What a Gordonia helical protein asks of an antibody

Target, a DUF3263 domain-containing protein from Gordonia: MAERVDWSRERGAMLAFAMHWAPYGGGDPEDIWITFGISARTYFLRLQALLNQALPAGVDDDTWRRLQQLCADRLTTDPEVA
Starting antibody, heavy and light variable domains, each numbered sequentially: VH: QVQLVQSGAEVKKPGSSVKVSCKASGGTFSVTPISWVRQAPGQGLEWMGWILSNFDYSNYAQKFQGRVIITADESSNTAYMELNSLKSEDTAVYYCAKEDPDDGKSIFYYGSSRLDIWGQGTMVTVSS VL: DIVLTQTPLSLPVSLGDQASISCRSSQSLRSRSREHLRHWYLQKPGQSPKLLIYKASNRFSGVPDRFSGSGSGTDFTLKISRVEAEDLGVYFCSQPSPALRLTFGAGTKLELK

Computed backbone of the complex, before any changes:
Amino acid sequence: MAERVDWSRERGAMLAFAMHWAPYGGGDPEDIWITFGISARTYFLRLQALLNQALPAGVDDDTWRRLQQLCADRLTTDPEVA
Amino acid sequence: QVQLVQSGAEVKKPGSSVKVSCKASGGTFSVTPISWVRQAPGQGLEWMGWILSNFDYSNYAQKFQGRVIITADESSNTAYMELNSLKSEDTAVYYCAKEDPDDGKSIFYYGSSRLDIWGQGTMVTVSS
Amino acid sequence: DIVLTQTPLSLPVSLGDQASISCRSSQSLRSRSREHLRHWYLQKPGQSPKLLIYKASNRFSGVPDRFSGSGSGTDFTLKISRVEAEDLGVYFCSQPSPALRLTFGAGTKLELK
């Protein structure tokens, strides 16, 4: 119960951050550290796990797939993350 | 085009709470945050927080943390702002506001944090 | 939270004057993402605020080309090339923090001399 509530709050915060910054590259490491207190790599690994879950209501398939691709690109090709 | 219509003016006593409603029409409610901004008489704009209902996530300004609760009811396309432990300095016009998507399709356009649609404002007066 | 400092707080003008309003962020803008999210609003008496400039330099729909926005680093500026009567009111700048909490400047009242 407490662990699930913690995941739900963090999940909401991470997805909101991801959706807001997606047009600008998905989040800079400094902003990720200021917001979540974790490395960019840890952030994008956790975000990838969240994006592999079911699509939230109100978000279209294309937007979700673009977030997944952005996250994968940051993890594989970005020297500040990889 | 989304329109935001707010509940009517309220007069409150110190120590009480107020809950202002903001009904959205003509667009999707849950895909963009709804912000609450207040303005005391003769003063500037003060952002209070926003809610993104599709992720059940609210974010608040530090000044209001612990006193403000922002919620939403998706079935009625209505957001609410509740401010507790009212003081005379909480006398203000309270606005809801949100970003309108440029093309209506991509969530990436919702990420500008601009507020281009504003409600008409709700005057809340706190007096003894 | 970020503090935005607007200068001047009051700007008396004659119609036809050029006007310039500045906004300074308390936080160094090391993130390029945040430089895009600087906006300007105009509030006329008795009205809700209206978006004027978004993403630093883009005029919102219906905004005349006498309005321009610019900025670098922690400073950003709104200019009006020739002030008209409809431009009078209070101007506010805004910017989000990395955690998506918005901040407004205190406002600049553009008024006739």
């Amino acid at each position: 119960m407490a662990e699930r509530v913690d995941w739900s709050r963090e999940r909401g915060a991470m997805l909101a951050f991801a959706m807001h910054w997606a047009p600008y590259g998905g989040g800079d490491p400094e902003d990720i550290w200021i917001t979540f207190g974790i490395s960019a790599r840890t952030y994008f690994l956790r975000l990838q796990a969240l994006l592999n879950q079911a699509l939230p209501a109100g978000v279209d398939d294309d937007t979700w797939r673009r977030l997944q691709q952005l996250c994968a690109d940051r993890l594989t090709t970005d020297p500040e993350v990889a | 085009q989304v329109q935001l219509v707010q509940s009517g003016a309220e007069v409150k006593k110190p120590g009480s709470s107020v809950k202002v409603s903001c009904k959205a029409s003509g667009g999707t409610f849950s895909v963009t945050p709804i912000s609450w901004v207040r303005q005391a008489p003769g003063q500037g704009l003060e952002w209070m927080g926003w809610i993104l209902s599709n992720f059940d996530y609210s974010n608040y300004a530090q000044k209001f943390q612990g006193r403000v609760i922002i919620t939403a009811d998706e079935s009625s396309n209505t957001a609410y702002m509740e401010l507790n432990s009212l003081k005379s300095e909480d006398t203000a016009v309270y606005y809801c506001a949100k970003e309108d998507p440029d093309d209506g399709k991509s969530i990436f356009y919702y990420g500008s944090s601009r507020l281009d649609i504003w409600g008409q404002g709700t005057m809340v007066t706190v007096s003894s | 939270d970020i503090v935005l400092t607007q200068t001047p707080l009051s700007l008396p003008v004659s119609l036809g004057d050029q006007a310039s309003i500045s906004c300074r962020s308390s936080q160094s803008l090391r993130s390029r993402s945040r430089e895009h999210l600087r906006h300007w609003y105009l509030q006329k008496p008795g009205q809700s605020p209206k978006l004027l400039i978004y993403k630093a330099s883009n005029r919102f729909s219906g905004v005349p080309d006498r309005f321009s926005g610019s900025g670098s680093g922690t400073d950003f500026t709104l200019k009006i090339s020739r002030v008209e009567a409809e431009d009078l009111g209070v101007y506010f700048c805004s910017q989000p923090s990395p955690a998506l909490r918005l901040t407004f400047g205190a406002g600049t009242k553009l008024e006739l001399k």
Every structure here, and every shift in binding, is a computed prediction; nothing has been measured.

1. Q: The starting design is our first incumbent. Take two mutations together: heavy Ser113 to Gly, in CDR-H3, and light Arg32 to Pro, in CDR-L1. Ser113 hydrogen-bonds to the target's His20, while Arg32 only grazes its Asp28. Does the pair weaken or strengthen the predicted grip on the target?
A: It weakens it, by the prediction, so the incumbent stays. Pro32 now packs against the target's Trp21 and Tyr24, but Gly113 has no steady contact. Glycine has no side chain to replace serine's hydrogen bond, which may be part of the cost. The two mutations are not separated.

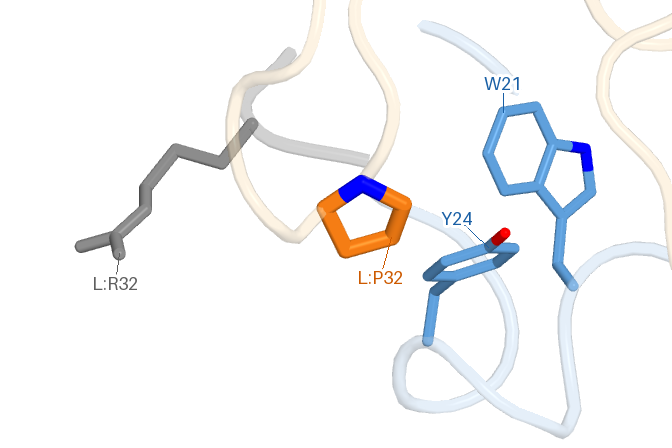
Light Arg32 to Pro, with the old side chain gray, the new one orange and the target's Trp21 and Tyr24 blue. Here and below, any dashes link polar atoms that lie close in one sampled model; the text goes by what most predictions agree on, which may be fewer bonds.

2. Q: Next, heavy Asn54 to Ser, in CDR-H2, with light Ser33 to Lys, in CDR-L1. Asn54 lightly brushes the target's loop from Pro56 to Val59; Ser33 packs on its Trp21. What is the predicted binding consequence?
A: None. The incumbent stays. Lys33 forms a salt bridge with the target's Asp28, as opposite charges can, and its side chain hydrogen-bonds to the backbone of Tyr24. Ser54 still only brushes the loop. Meanwhile heavy Tyr57 and Ser58 lose their contacts with the target's Arg9, so gains and losses may roughly cancel.

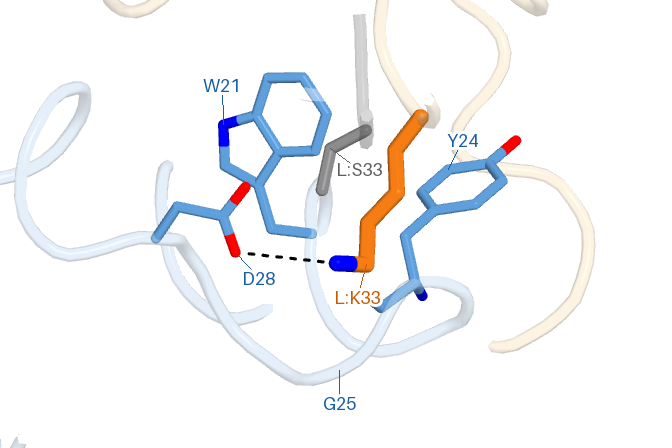
Light Ser33 to Lys, near the target's Trp21, Tyr24, Gly25 and Asp28.

3. Q: Now a single mutation, light Leu100 to Gly, in CDR-L3. Leu100 packs on the target's His20 and Trp21. Compare this variant with the incumbent: which is predicted to bind more tightly?
A: The incumbent is, and it stays. Gly100 merely skims His20. The likely reason is the loss of a greasy side chain from a place where it was packed. Heavy Asn54 picks up contacts with the target's Gly58, but these evidently don't make up the difference.

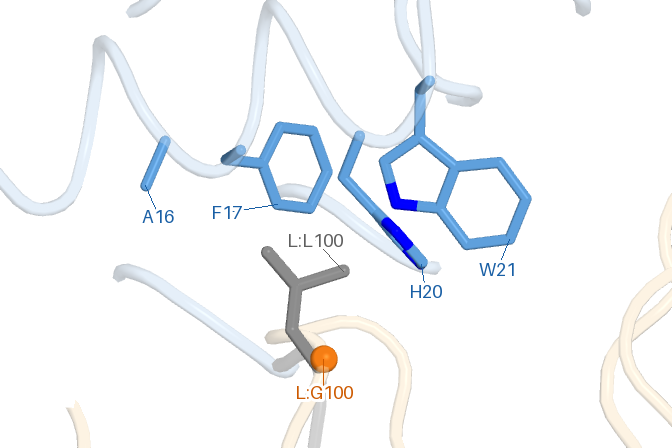
Light Leu100 to Gly, with the target's Ala16, Phe17, His20 and Trp21.

4. Q: Consider heavy Tyr57 to Gln, in CDR-H2. The tyrosine packs on the target's Arg9, Gly12, Ala13 and Ala16. How does predicted binding shift, if at all?
A: It shifts downward, and the incumbent stays. Gln57 still packs on Gly12, Ala13 and Ala16, and its side chain even gains a hydrogen bond to the backbone of Ala13. Contact with Arg9 goes. Perhaps the aromatic ring matters here, since glutamine has none to offer.

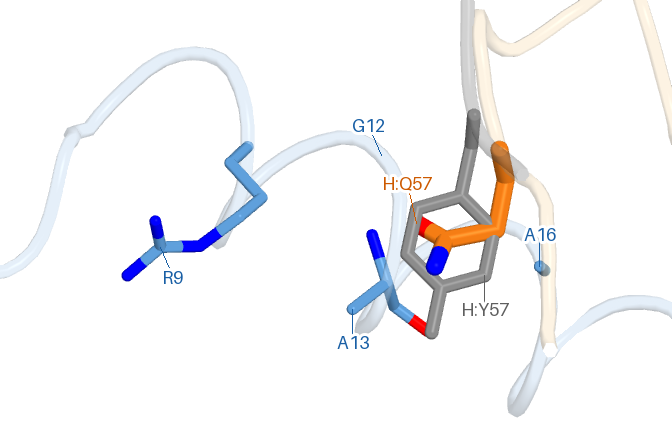
Heavy Tyr57 to Gln, with the target's Arg9, Gly12, Ala13 and Ala16.

5. Q: Heavy Tyr109 to Phe, in CDR-H3, removes one hydroxyl group. The tyrosine hardly contacts the target, just skimming Pro23. Does the mutation weaken or strengthen the modelled grip?
A: It strengthens it, by the prediction, and this variant becomes the incumbent. Phe109 packs on the target's Met19, Ala22, Pro23, Thr63 and Leu67. A ring without a hydroxyl probably suits such largely nonpolar surroundings better. Heavy Tyr110 also gains packing on Met19, and light Leu100 on Ala16.

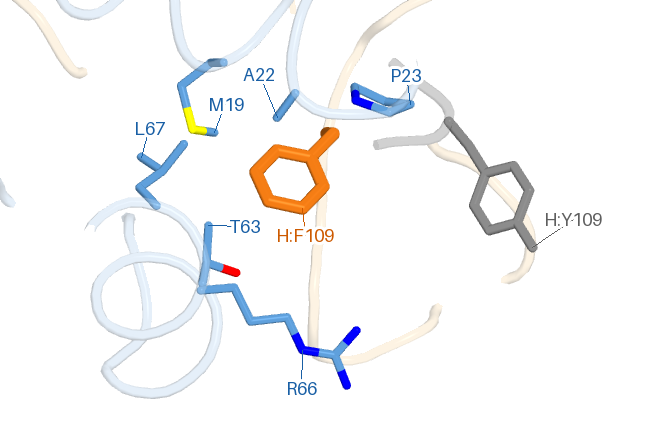
Heavy Tyr109 to Phe, the old binder laid onto the new pose, with the target's Met19, Ala22, Pro23, Thr63, Arg66 and Leu67.

6. Q: The neighbour gets the same treatment: heavy Tyr110 to Phe, in CDR-H3. In the new incumbent, Tyr110 packs on the target's Met19 and His20, its side chain hydrogen-bonds to the backbone of Ala16, and its own backbone hydrogen-bonds to His20. Describe the predicted consequence.
A: None. The incumbent stays. Phe110 loses the side-chain hydrogen bond but packs on Ala16, Met19 and His20, and keeps the backbone bond to His20. Added nonpolar packing may offset the lost polar contact.

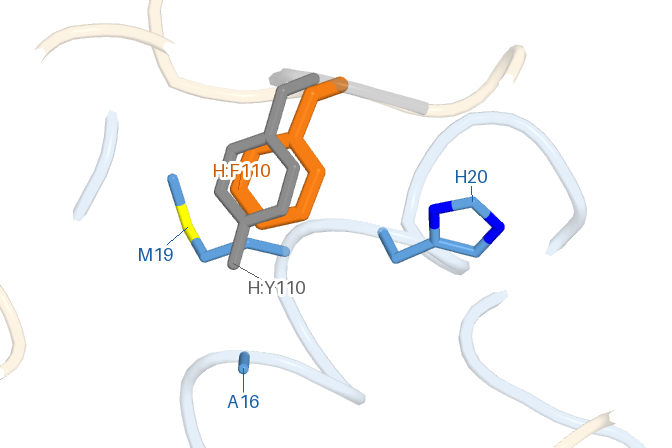
Heavy Tyr110 to Phe, with the target's Ala16, Met19 and His20.

7. Q: Two mutations again: heavy Phe55 to Ile, in CDR-H2, and light Leu100 to Pro, in CDR-L3. Phe55 packs on the target's Leu15, Ala16, Met19, Pro56 and Val59; Leu100 packs on Ala16, His20 and Trp21. Which is predicted to bind more tightly, this variant or the incumbent?
A: The incumbent, by a large margin, and it stays. The model gives no reliable placement for the variant, so there are no new contacts to interpret. Both mutations alter well-packed nonpolar side chains, which may be the trouble, but the blame can't be divided between them.

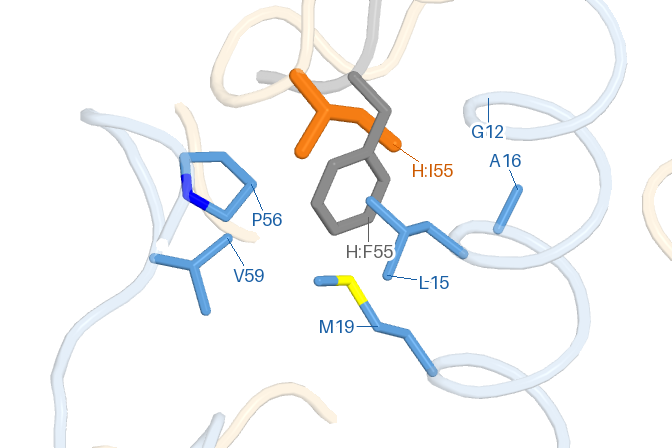
Heavy Phe55 to Ile, with the target's Gly12, Leu15, Ala16, Met19, Pro56 and Val59.

8. Q: Heavy Tyr110 to Phe returns, now joined by heavy Asn54 to Ala, in CDR-H2. Asn54 just brushes the target's residues 56 to 59; Tyr110 has the Ala16, Met19 and His20 contacts already described. How does predicted binding shift?
A: It shifts upward, and this variant is the new incumbent. Phe110 keeps its packing on all three residues but loses the backbone bond to His20. Ala54's backbone hydrogen-bonds to the target's Trp7, and heavy Tyr57 regains Arg9. Since Tyr110 to Phe alone made no difference against this same incumbent, the gain seems to need Ala54, alone or in combination. The contacts don't fully explain why.

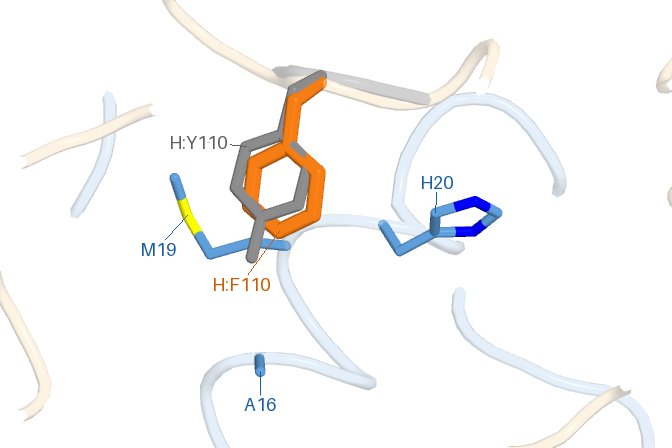
Heavy Tyr110 to Phe, with the target's Ala16, Met19 and His20.

9. Q: Heavy Val31 to Ser, in CDR-H1, swaps a nonpolar side chain for a small polar one. Val31 packs on the target's Gly58 and Val59. Is the predicted grip weaker or stronger?
A: Neither; it is essentially unchanged, and the incumbent stays. Ser31's side chain hydrogen-bonds to the backbone of Gly58. One modest contact seems to have been traded for another.

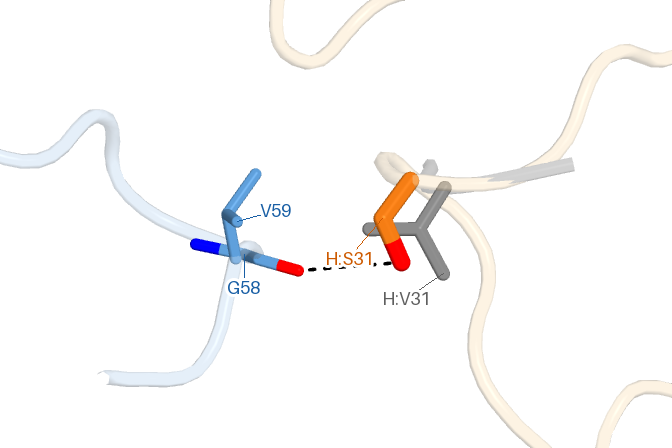
Heavy Val31 to Ser, with the target's Gly58 and Val59.

10. Q: Pair heavy Ile107 to Tyr, in CDR-H3, with light Ser33 to Lys, in CDR-L1. In the incumbent, Ile107 has no steady contact, while Ser33 packs on the target's Trp21 and Tyr24 and hydrogen-bonds to the latter's backbone. What is the predicted consequence?
A: Improvement. This variant becomes the incumbent. Tyr107 packs on the target's Asp62, Thr63 and Arg66, and neighbouring heavy Ser106 hydrogen-bonds to Asp62. Lys33, by contrast, has no steady contact. The larger tyrosine may simply reach more of the target, though the pair was never split.

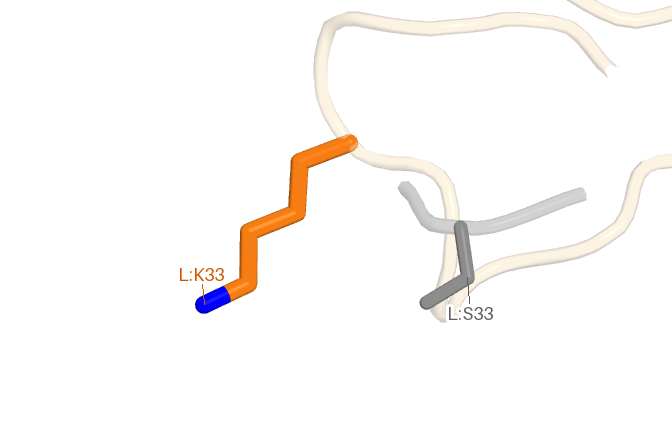
Light Ser33 to Lys, the old binder laid onto the new pose, with no target residue close enough to be drawn.

11. Q: Heavy Val31 to Ser comes back alongside heavy Ser112 to Phe, in CDR-H3. Val31 now packs on the target's Val59; Ser112 only skims His20 and Tyr24. Which is predicted to bind more tightly, the variant or the incumbent?
A: The incumbent, which stays. Phe112 packs on His20 and Ser31 brushes Gly58, yet heavy Ser106 and Tyr107 both lose the target's Asp62. A bulky phenylalanine might disturb its own loop, but this pair alone can't prove it.

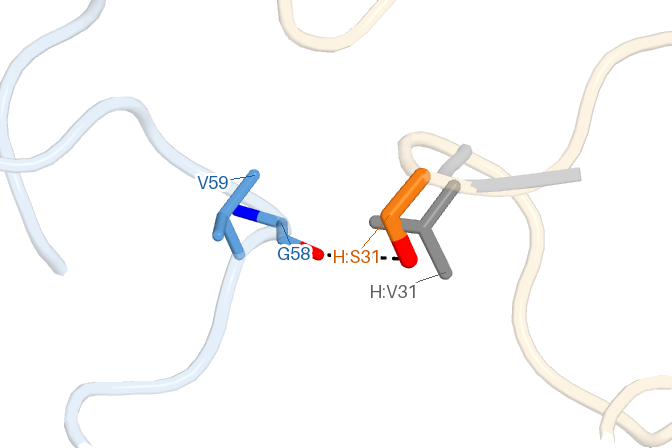
Heavy Val31 to Ser, with the target's Gly58 and Val59.

12. Q: Heavy Ser112 to Phe appears again, this time with light Arg32 to Lys, in CDR-L1. Ser112 skims His20 and Tyr24 as before, and Arg32 has no steady contact. How does predicted binding shift?
A: It shifts downward, and the incumbent stays. Phe112 again packs on His20, and Ser106 and Tyr107 again lose Asp62. Lys32 touches nothing steadily. The repeated pattern fits the idea that the added bulk is disruptive.

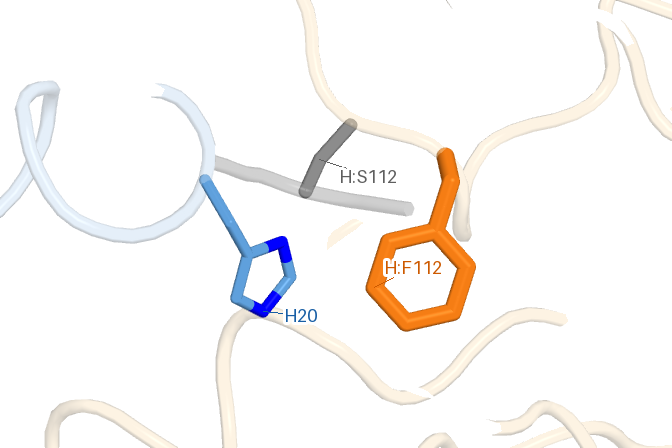
Heavy Ser112 to Phe, the old binder laid onto the new pose, with the target's His20.

13. Q: Back to CDR-H2 for heavy Tyr57 to Arg. Tyr57 still packs on the target's Arg9, Gly12, Ala13 and Ala16. Does the mutation weaken or strengthen the predicted grip?
A: It weakens it greatly, and the incumbent stays. The binder is modelled in a different pose, where Arg57's side chain hydrogen-bonds to the backbone of the target's Trp33 and Ile34. Like glutamine, arginine lacks the aromatic ring; it also brings positive charge to a site beside the target's Arg9, a likely further penalty.

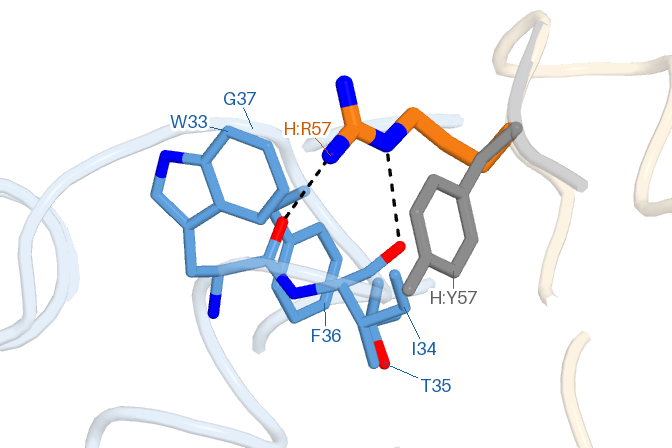
Heavy Tyr57 to Arg, the old binder laid onto the new pose, with the target's Trp33, Ile34, Thr35, Phe36 and Gly37.

14. Q: Light Arg32 to Lys, in CDR-L1, now stands alone. Arg32 has no steady contact with the target. Describe the predicted consequence.
A: None. The incumbent stays. Lys32 has no steady contact either, and the positive charge is retained, so little changes. That also makes Phe112 the likelier source of the decline when these two mutations were paired.

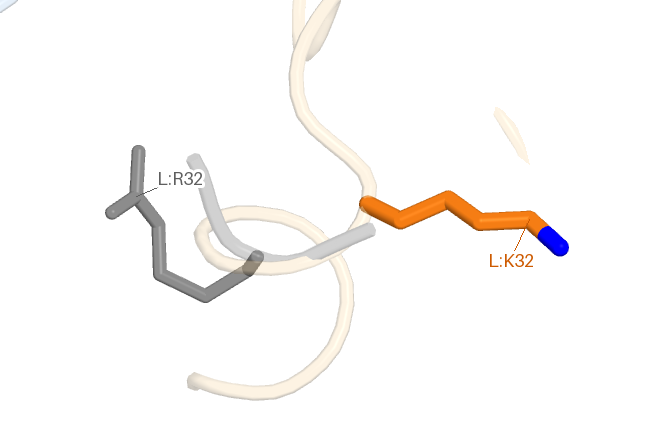
Light Arg32 to Lys, the old binder laid onto the new pose, with no target residue close enough to be drawn.

15. Q: Lastly, heavy Phe109 to Ala, in CDR-H3, with light Arg30 to Leu, in CDR-L1. Phe109 packs on the target's Met19, Ala22, Pro23, Thr63, Arg66 and Leu67; Arg30 barely reaches Glu30. Which is predicted to bind more tightly, the variant or the incumbent?
A: The incumbent, by far, and it stays. Neither Ala109 nor Leu30 makes a steady contact, and Ser106 loses Asp62. Alanine is too small to replace phenylalanine's broad packing, which probably accounts for much of the fall, though Leu30's share is unknown.

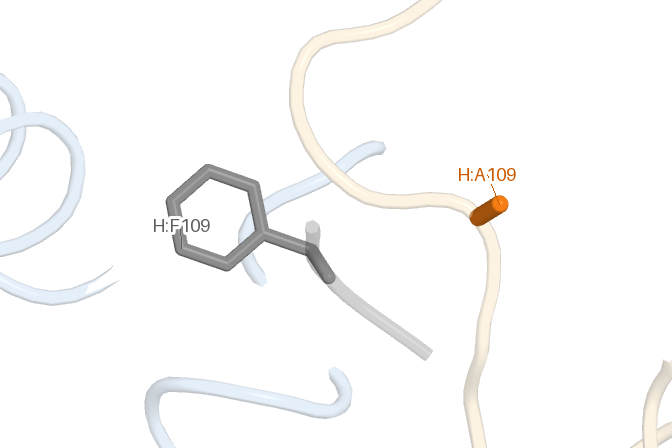
Heavy Phe109 to Ala, the old binder laid onto the new pose, with no target residue close enough to be drawn.

The overall best is therefore the variant from question 10, predicted to bind far better than the starting design. It carries heavy Asn54 to Ala, Ile107 to Tyr, Tyr109 to Phe and Tyr110 to Phe, and light Ser33 to Lys: VH: QVQLVQSGAEVKKPGSSVKVSCKASGGTFSVTPISWVRQAPGQGLEWMGWILSAFDYSNYAQKFQGRVIITADESSNTAYMELNSLKSEDTAVYYCAKEDPDDGKSYFFFGSSRLDIWGQGTMVTVSS VL: DIVLTQTPLSLPVSLGDQASISCRSSQSLRSRKREHLRHWYLQKPGQSPKLLIYKASNRFSGVPDRFSGSGSGTDFTLKISRVEAEDLGVYFCSQPSPALRLTFGAGTKLELK

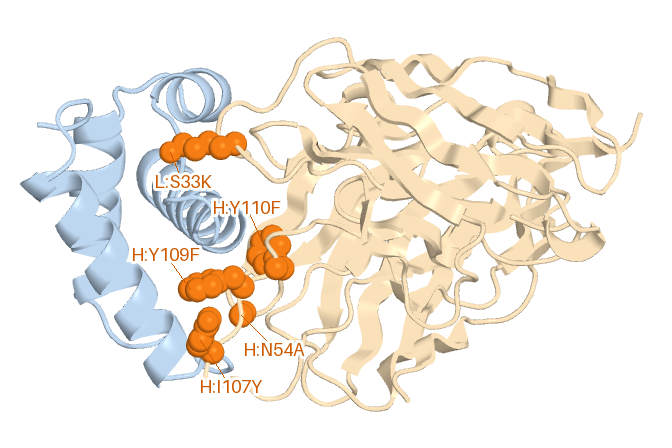
The whole final complex, target pale blue and binder pale orange, with the side chains that differ from the start as orange spheres.

So what does this target want from a binder? The predictions favor nonpolar and aromatic side chains against its helices. Heavy 109 should be Phe, filling the site around Met19, Pro23 and Leu67; Tyr does less well there, and Ala, tested only in a pair, fares far worse. Heavy 57 should stay Tyr, since Gln costs binding and Arg costs much more. Light 100 should stay Leu: Gly is worse, and Pro failed badly, though alongside a change at heavy Phe55, itself broadly packed and best left alone until tested singly.

At the edge, heavy Tyr107 and Ser106 appear useful near Asp62, with the reservation that Tyr107 arrived together with Lys33. Keep heavy 112 small, as Phe accompanied a decline both times. Heavy Ser113's bond to His20 looks worth keeping, though its loss was never tested alone. Other positions are more forgiving: heavy 110 accepts Tyr or Phe, heavy 31 Val or Ser when changed alone, and light 32 Arg or Lys. Heavy 54 tolerates a small Ala, which seems to help alongside Phe110.